# Shaping a minibinder against a phage head-tail connector protein

The target was a phage gp6-like head-tail connector protein from Clostridia. Its binding site combined a helical stretch of charged and hydrophobic side chains, the loop that follows it, and a separate segment from much later in the chain.

Target sequence: MIELASNALTIPERVMLLTDIPYEQYDAIVMLINQASASIETEMRRRLGKQSYSERVKPTGSQELILSQWPILEVRHVEIGGRELPPAAYSIEDGGVLYKDDGWPWRGYPYGLAYDPVMTSKNVLIEYTAGYILPKDATESEPATLPADIEGLCVEMVSTAYSKARSGGGAGLRALSISDVHWEWATETPASWTAVIERYRRVI

Starting binder sequence: SNRPRLAADNKEIIRIVLYKAKKPDKYSDKERYNHLKAGYSLITRSGYELNEEDKDIKEEIERGIEILKKILQ

Co-folded model of the target and the binder:
């Protein structure tokens, strides 16, 4: 029995109802979902599913501190140079931003090392929860928040890979052909797929 | 324990499965069987508590699966 990955962007039942792939191919669908989900996250340079993070960030001295994962759902703990900040000292903004009205210390708080900003380059520690509720994790009280265009991309990638595996082999799906599935984003992907990737991609 | 209930969009998918299962003039017996199996898999996913409506839906899916299994033999 093949299990759905923790980062899976859809579930096999939704794929089966949106495509012509029969139930007998349930395990193949799970494998393709896992592979497509991993490929999407690699190309977007981010994780999409809601999870907890512990991240060290170098501030620029501005009022905005940019975290690597979004949307931010909850901030549990913030330290600057090992000293905890109270929640009232900052606020959550869109796009993975923590706002601090008096700014984030550029050169290390509290000592301000004027000529060595790199010495404390990641002096802010943030523990936070970010991301989307994935279809596999949705409940009545906590519905999925994964953008529909991302799930739609995952479903289309699975459907395309399934069709190629049936056509290219001349027979039914084989474990080897599924395990070697790879999406070549530069040369083989529709522009509509690339548009979704770029819409949600993490920009360093 | 107080397990969560199925998300509303997944319940809507299951209702579509039952709708398709009642249209033998539009969907093949194999297609209807496959969709009922998918709906059954979804409604029986672990960790969810079923209310009385969900239990009725599950029973209807089970009956449809048994009927179509016999037809497809």

The 73-residue minibinder met this site with its opening loop, its first two helices and the loop after the second helix. Each trial made one replacement in the running best, the top-ranked design up to that point. Every structure described here, and every gain, loss or tie, was computed rather than measured.

## The two helices

In trial 1, binder leucine 42 was changed to lysine, and the variant ranked far below the starting design for predicted binding. Leu42, on the second helix, had rested against target Glu13. A lysine might seem a natural partner for that glutamate, but the variant could not be placed on the target with confidence. The position probably needed hydrophobic packing and could not accommodate a charge.

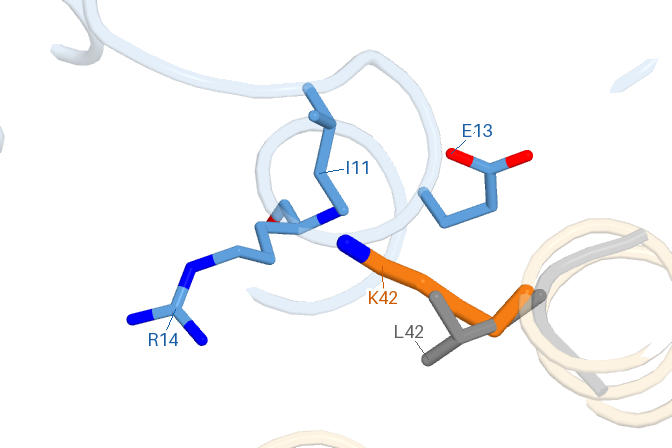
Leucine 42 to lysine, overlaid on the earlier design's pose, with the old side chain in gray, the new one in orange, and target Ile11, Glu13 and Arg14 in blue. In every panel, a dashed line is a polar contact in that particular model; the description keeps to bonds found in a majority of the models.

For isoleucine 16 to glutamine, in trial 2, predicted binding to the target was higher. Neither side chain made a lasting contact with the target from this first-helix position, and the salt bridge between binder Lys30 and target Glu24 was lost, so the contacts did not explain the gain. The Gln16 variant became the running best.

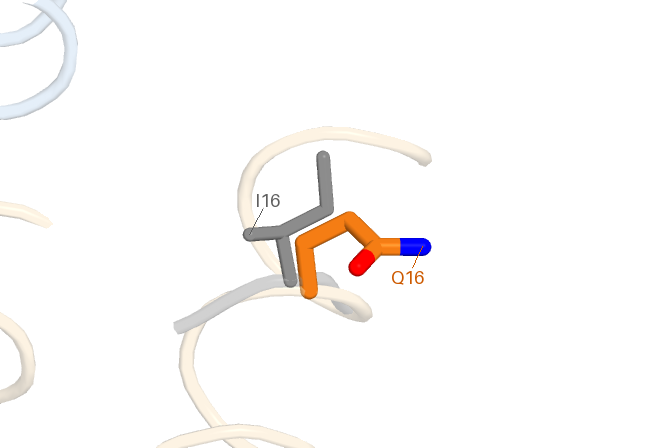
Isoleucine 16 to glutamine, with no target residue near enough to be drawn.

Trial 3 changed lysine 37 to phenylalanine, and predicted binding went down sharply. Binder Lys37 had lain against target Tyr23. Although aromatic rings often pack well together, no reliable bound arrangement emerged with phenylalanine. A rigid, uncharged ring may have been a poor substitute for a flexible chain with a charged tip, and Lys37 was kept.

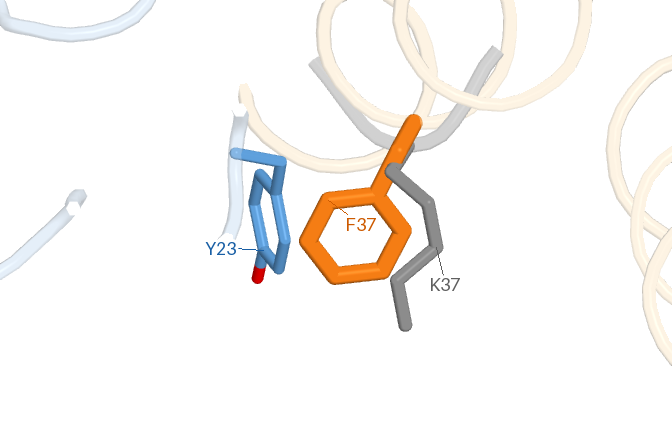
Lysine 37 to phenylalanine, superimposed on the earlier design's pose beside target Tyr23.

## Polar contacts across the interface

Set against the running best, the tyrosine 48 to histidine variant of trial 4 ranked lower for predicted binding. Tyr48, in the loop after the binder's second helix, had formed a hydrogen bond to the backbone of target Ala138, whereas histidine only grazed that residue. The shorter side chain probably lacked the reach to make the bond, and the tyrosine stayed.

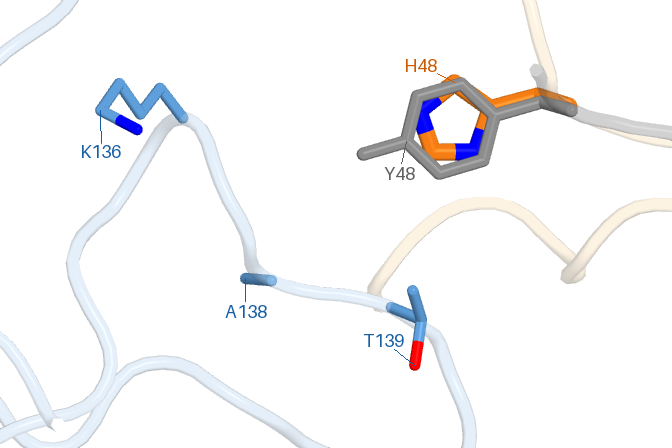
Tyrosine 48 to histidine, shown with target Lys136, Ala138 and Thr139.

For histidine 35 to phenylalanine, in trial 5, modelled binding was lower. His35, on the binder's second helix, had leaned on target Leu17. Phenylalanine held no persistent contact with the target, even though it is more hydrophobic and might be expected to suit a leucine. A nonpolar ring seemed less useful here in this design, and it was not adopted.

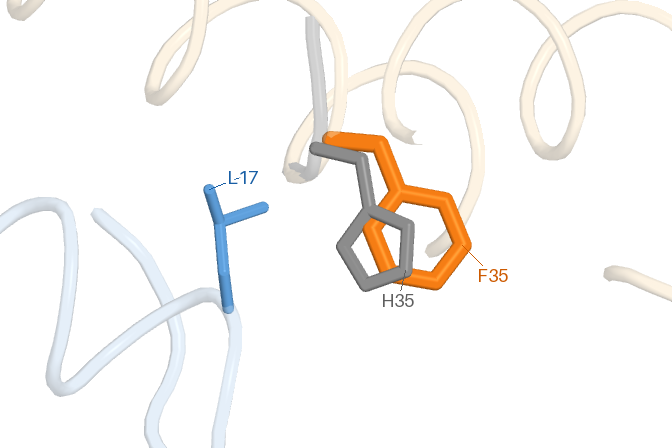
Histidine 35 to phenylalanine, shown with target Leu17.

Trial 6 changed aspartate 9 to arginine, and computed binding fell steeply. Asp9, on the binder's first helix, had formed a salt bridge with target Arg14. With the charge reversed, the model gave no dependable placement of the binder. Repulsion between the two arginines, perhaps worsened by the added bulk, was a plausible cause. Asp9 was retained.

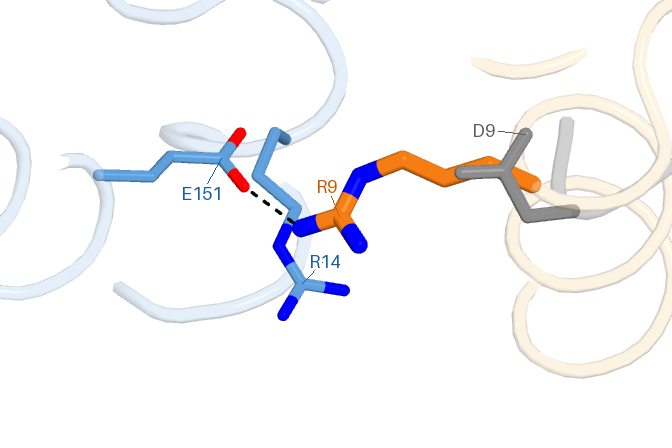
Aspartate 9 to arginine, with target Arg14 and Glu151 drawn.

Benchmarked against the running best, the serine 41 to asparagine variant of trial 7 ranked lower for predicted binding. Ser41, on the binder's second helix, had touched target Glu13 and donated a hydrogen bond to it. Asparagine still touched that glutamate but bonded to target Tyr23 instead, also resting against it, while binder Lys30 regained its salt bridge with target Glu24. These additions apparently did not make up for the small serine's fit against the glutamate, so serine remained.

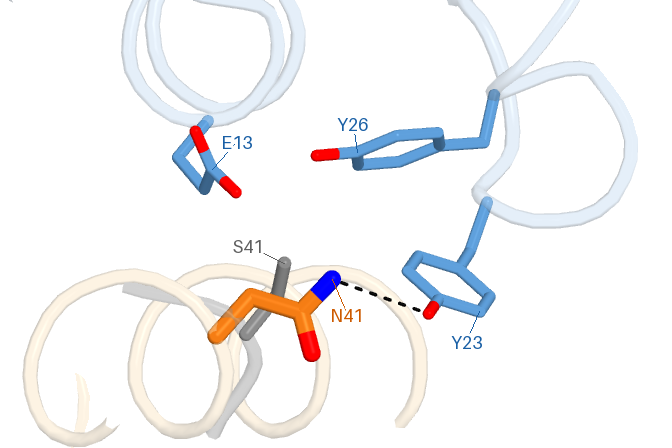
Serine 41 to asparagine, among target Glu13, Tyr23 and Tyr26.

For histidine 35 to arginine, in trial 8, predicted binding was about steady. The histidine's packing against target Leu17 gave way to glancing contacts with target Leu17, Thr19 and Asp20, with no salt bridge to the aspartate. Together with trial 5, this suggested that a polar side chain could stand in for histidine more readily than a nonpolar ring. A tie did not displace the running best.

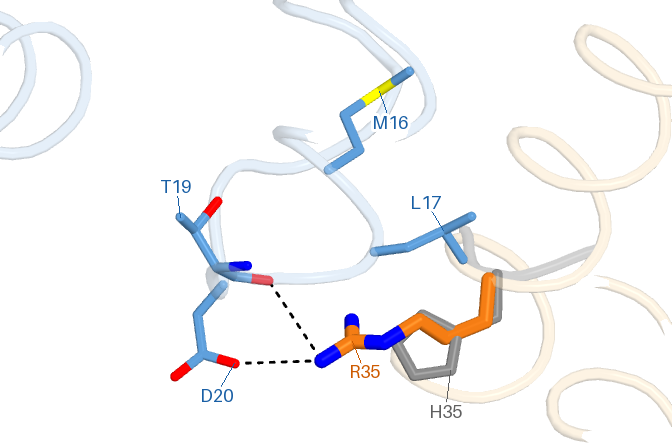
Histidine 35 to arginine, shown with target Met16, Leu17, Thr19 and Asp20.

Trial 9 changed serine 46 to asparagine, and predicted binding went up. Ser46, in the loop after the binder's second helix, had had no regular partner on the target, while asparagine just reached target Lys136. The longer amide may have offered a weak polar interaction, although so faint a contact hardly explained the gain. Asn46 joined Gln16 in the running best.

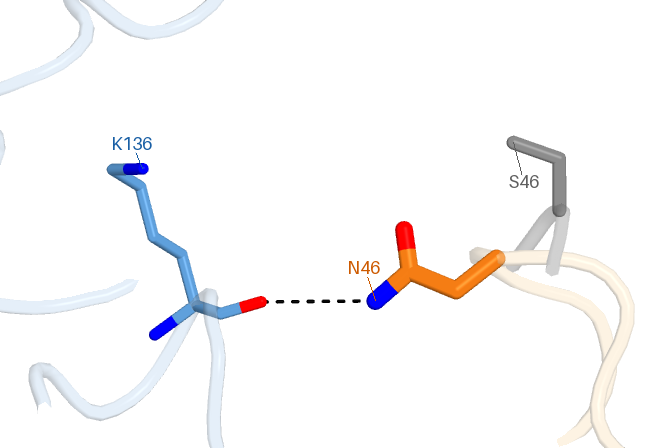
Serine 46 to asparagine, near target Lys136.

## The first helix and its neighbors

Compared with the running best, the valine 17 to histidine variant of trial 10 ranked far higher for predicted binding. Binder Val17 had simply rested against target Leu17. Histidine kept that contact, extended it to target Met16 and made a hydrogen bond to the backbone of target Glu13, which a valine side chain cannot do.

The surrounding contacts shifted too. Binder Ile13 now met target Glu13, binder Gln16 settled against target Leu17, and binder Lys20 formed a hydrogen bond to the backbone of that leucine. Meanwhile, binder Asp9 and Asn10 lost their salt bridge and hydrogen bond to target Arg14, and binder Ala38 came away from target Met16. The benefit may therefore have come from a reseating of the first helix as a whole. His17 was carried forward.

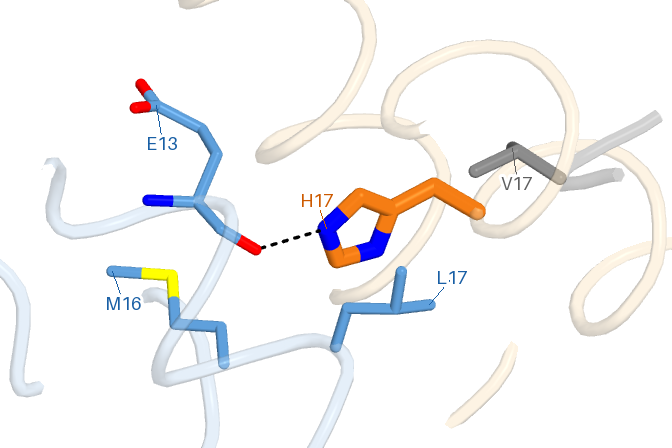
Valine 17 to histidine in the binder, shown with target Glu13, Met16 and Leu17.

For asparagine 10 to aspartate, in trial 11, computed binding was essentially unchanged. By now binder Asn10 only skimmed target Ile11, Pro135 and Ala138, and the similarly shaped aspartate did the same. So loosely engaged a position seemed indifferent to the added negative charge, and the running best kept its asparagine.

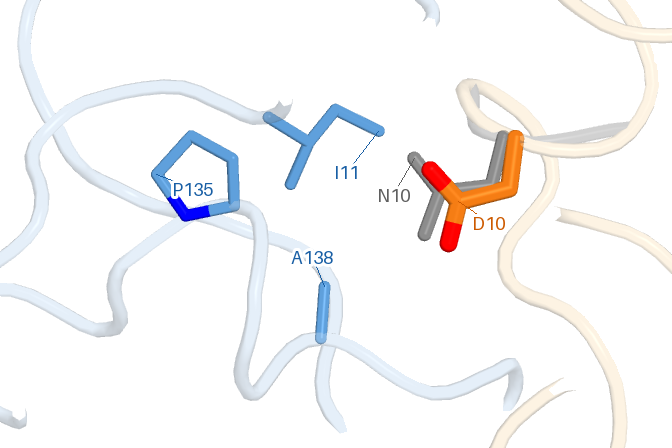
Asparagine 10 to aspartate, with target Ile11, Pro135 and Ala138 drawn.

Trial 12 changed histidine 17 to serine, and predicted binding stayed roughly level. Serine gave up the hydrogen bond to the backbone of target Glu13 and the packing against target Met16, and only brushed target Leu17. Elsewhere, binder Ala38 returned to target Met16 and binder Ser41 packed against target Glu13, which may have compensated.

His17 stayed, but the tie changed the reading of trial 10, since the histidine's own contacts were evidently dispensable. What histidine and serine shared was that each put a polar side chain in place of valine, a hydrophobic, beta-branched residue. Removing the valine may have mattered more than adding the ring.

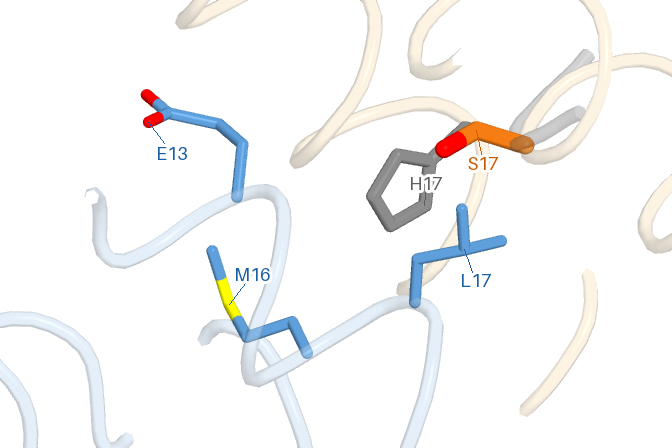
Histidine 17 to serine in the binder, shown with target Glu13, Met16 and Leu17.

## The opening loop and the second helix

Ranked against the running best, the arginine 5 to glutamate variant of trial 13 came out about equal for predicted binding. Arg5, in the binder's opening loop, had lain against target Glu140, with a hydrogen bond joining their backbones. Glutamate preserved both interactions despite bringing like charges close together. The contact probably depended on the main chain more than on the side chain's charge. Arg5 was left in place.

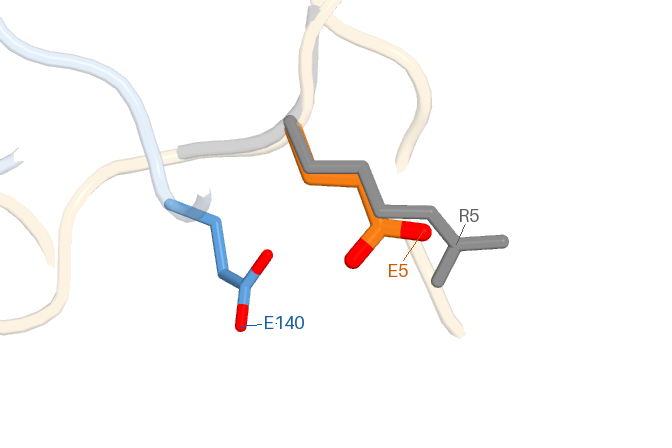
Arginine 5 to glutamate, beside target Glu140.

For lysine 37 to arginine, in trial 14, modelled binding held about steady. Arginine lay against target Tyr23 just as lysine had. Both are long, flexible and positively charged, which may be why this exchange was tolerated while phenylalanine, tried in an earlier design, was not. The running best retained Lys37.

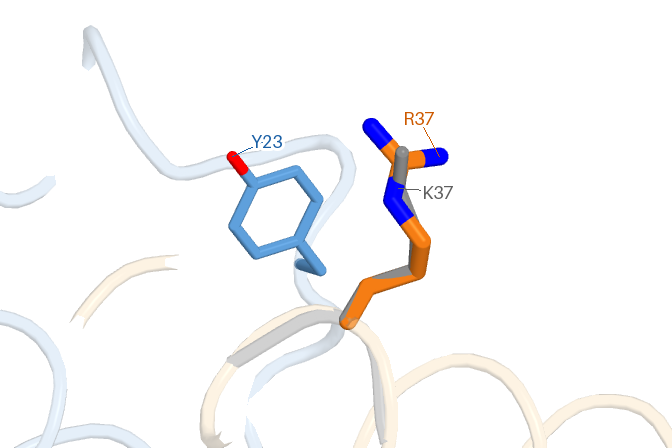
Lysine 37 to arginine, beside target Tyr23.

Trial 15 repeated histidine 35 to phenylalanine, now in the design carrying Asn46 and His17, and predicted binding stayed about where it was. Here binder His35 had touched and hydrogen-bonded to target Asp20, while phenylalanine again found no stable partner. Binder Asn34 traded its contact with target Pro22 and its hydrogen bond to target Glu24 for packing against that glutamate. Binder Ser41 left target Tyr23, and binder Ala38 regained target Met16.

A replacement that had been costly in trial 5 was thus neutral here, perhaps because the reseated first helix made the interface less reliant on position 35. The histidine was kept.

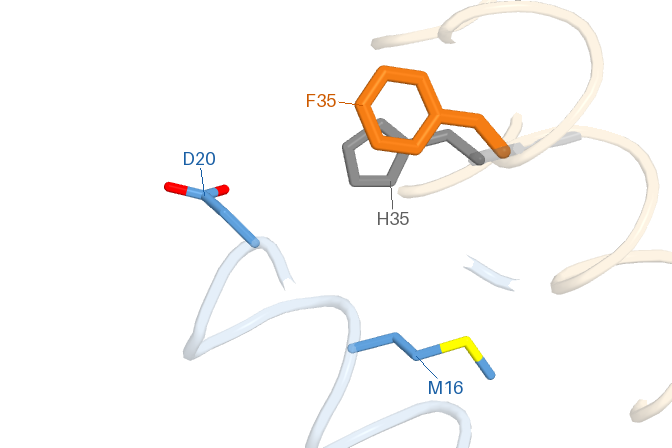
Histidine 35 to phenylalanine, shown with target Met16 and Asp20.

Benchmarked against the running best, the proline 4 to glutamine variant of trial 16 ranked about equally for predicted binding. Both residues rested against target Thr139 from the binder's opening loop, suggesting that this contact did not need proline's rigid ring. The replacement was not carried forward.

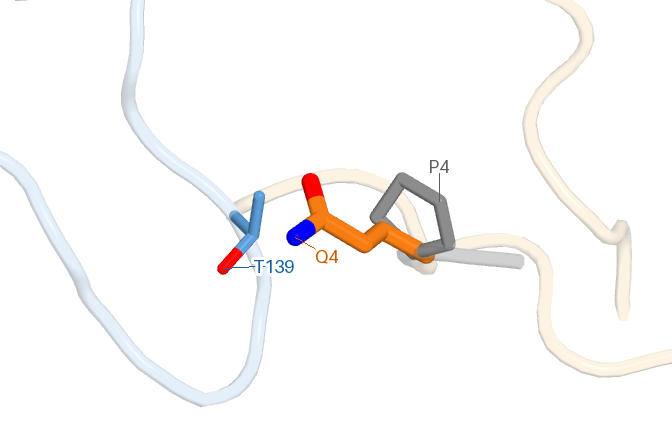
Proline 4 to glutamine, next to target Thr139.

## The whole interface

The best design overall was the one from trial 10, which combined isoleucine 16 to glutamine, serine 46 to asparagine and valine 17 to histidine. It ranked far above the start for predicted binding, and its interface was modelled with confidence.

Final binder sequence: SNRPRLAADNKEIIRQHLYKAKKPDKYSDKERYNHLKAGYSLITRNGYELNEEDKDIKEEIERGIEILKKILQ

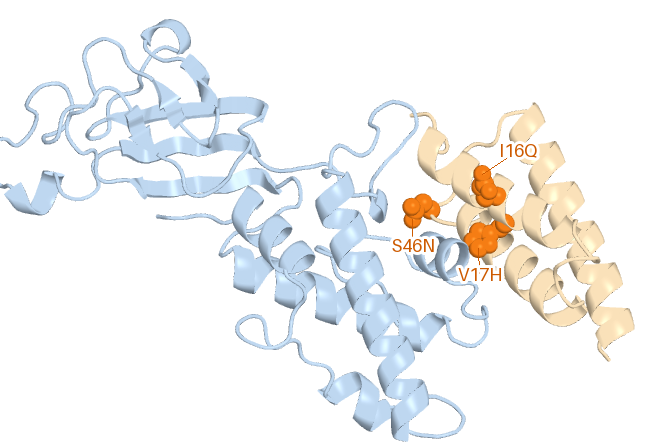
The whole final complex, with the target in pale blue, the binder in pale orange and the side chains that differ from the start as orange spheres.

On the binder's first helix, the predictions favored polar residues facing target Met16 and Leu17: glutamine at position 16, and histidine or serine at 17. Around them, binder Ile13 packed against target Glu13 and Arg14, and binder Lys20 paired with target Asp20.

On the second helix, they favored a small hydrogen-bonding serine at 41 and a hydrophobic leucine at 42, both beside target Glu13, which also formed a salt bridge with binder Arg45. Target Tyr23 was suited by a long, positive side chain at binder position 37. In the loop after that helix, asparagine was preferred at 46 and tyrosine at 48. Binder positions 4, 5 and 10 tolerated the replacements tried, while the preference at 35 depended on the rest of the design.

The predictions argued most strongly against lysine at binder position 42, phenylalanine at 37, and arginine at 9, near target Arg14. Less severely, they disfavored enlarging the binder's Ser41 to asparagine or shortening its Tyr48 to histidine.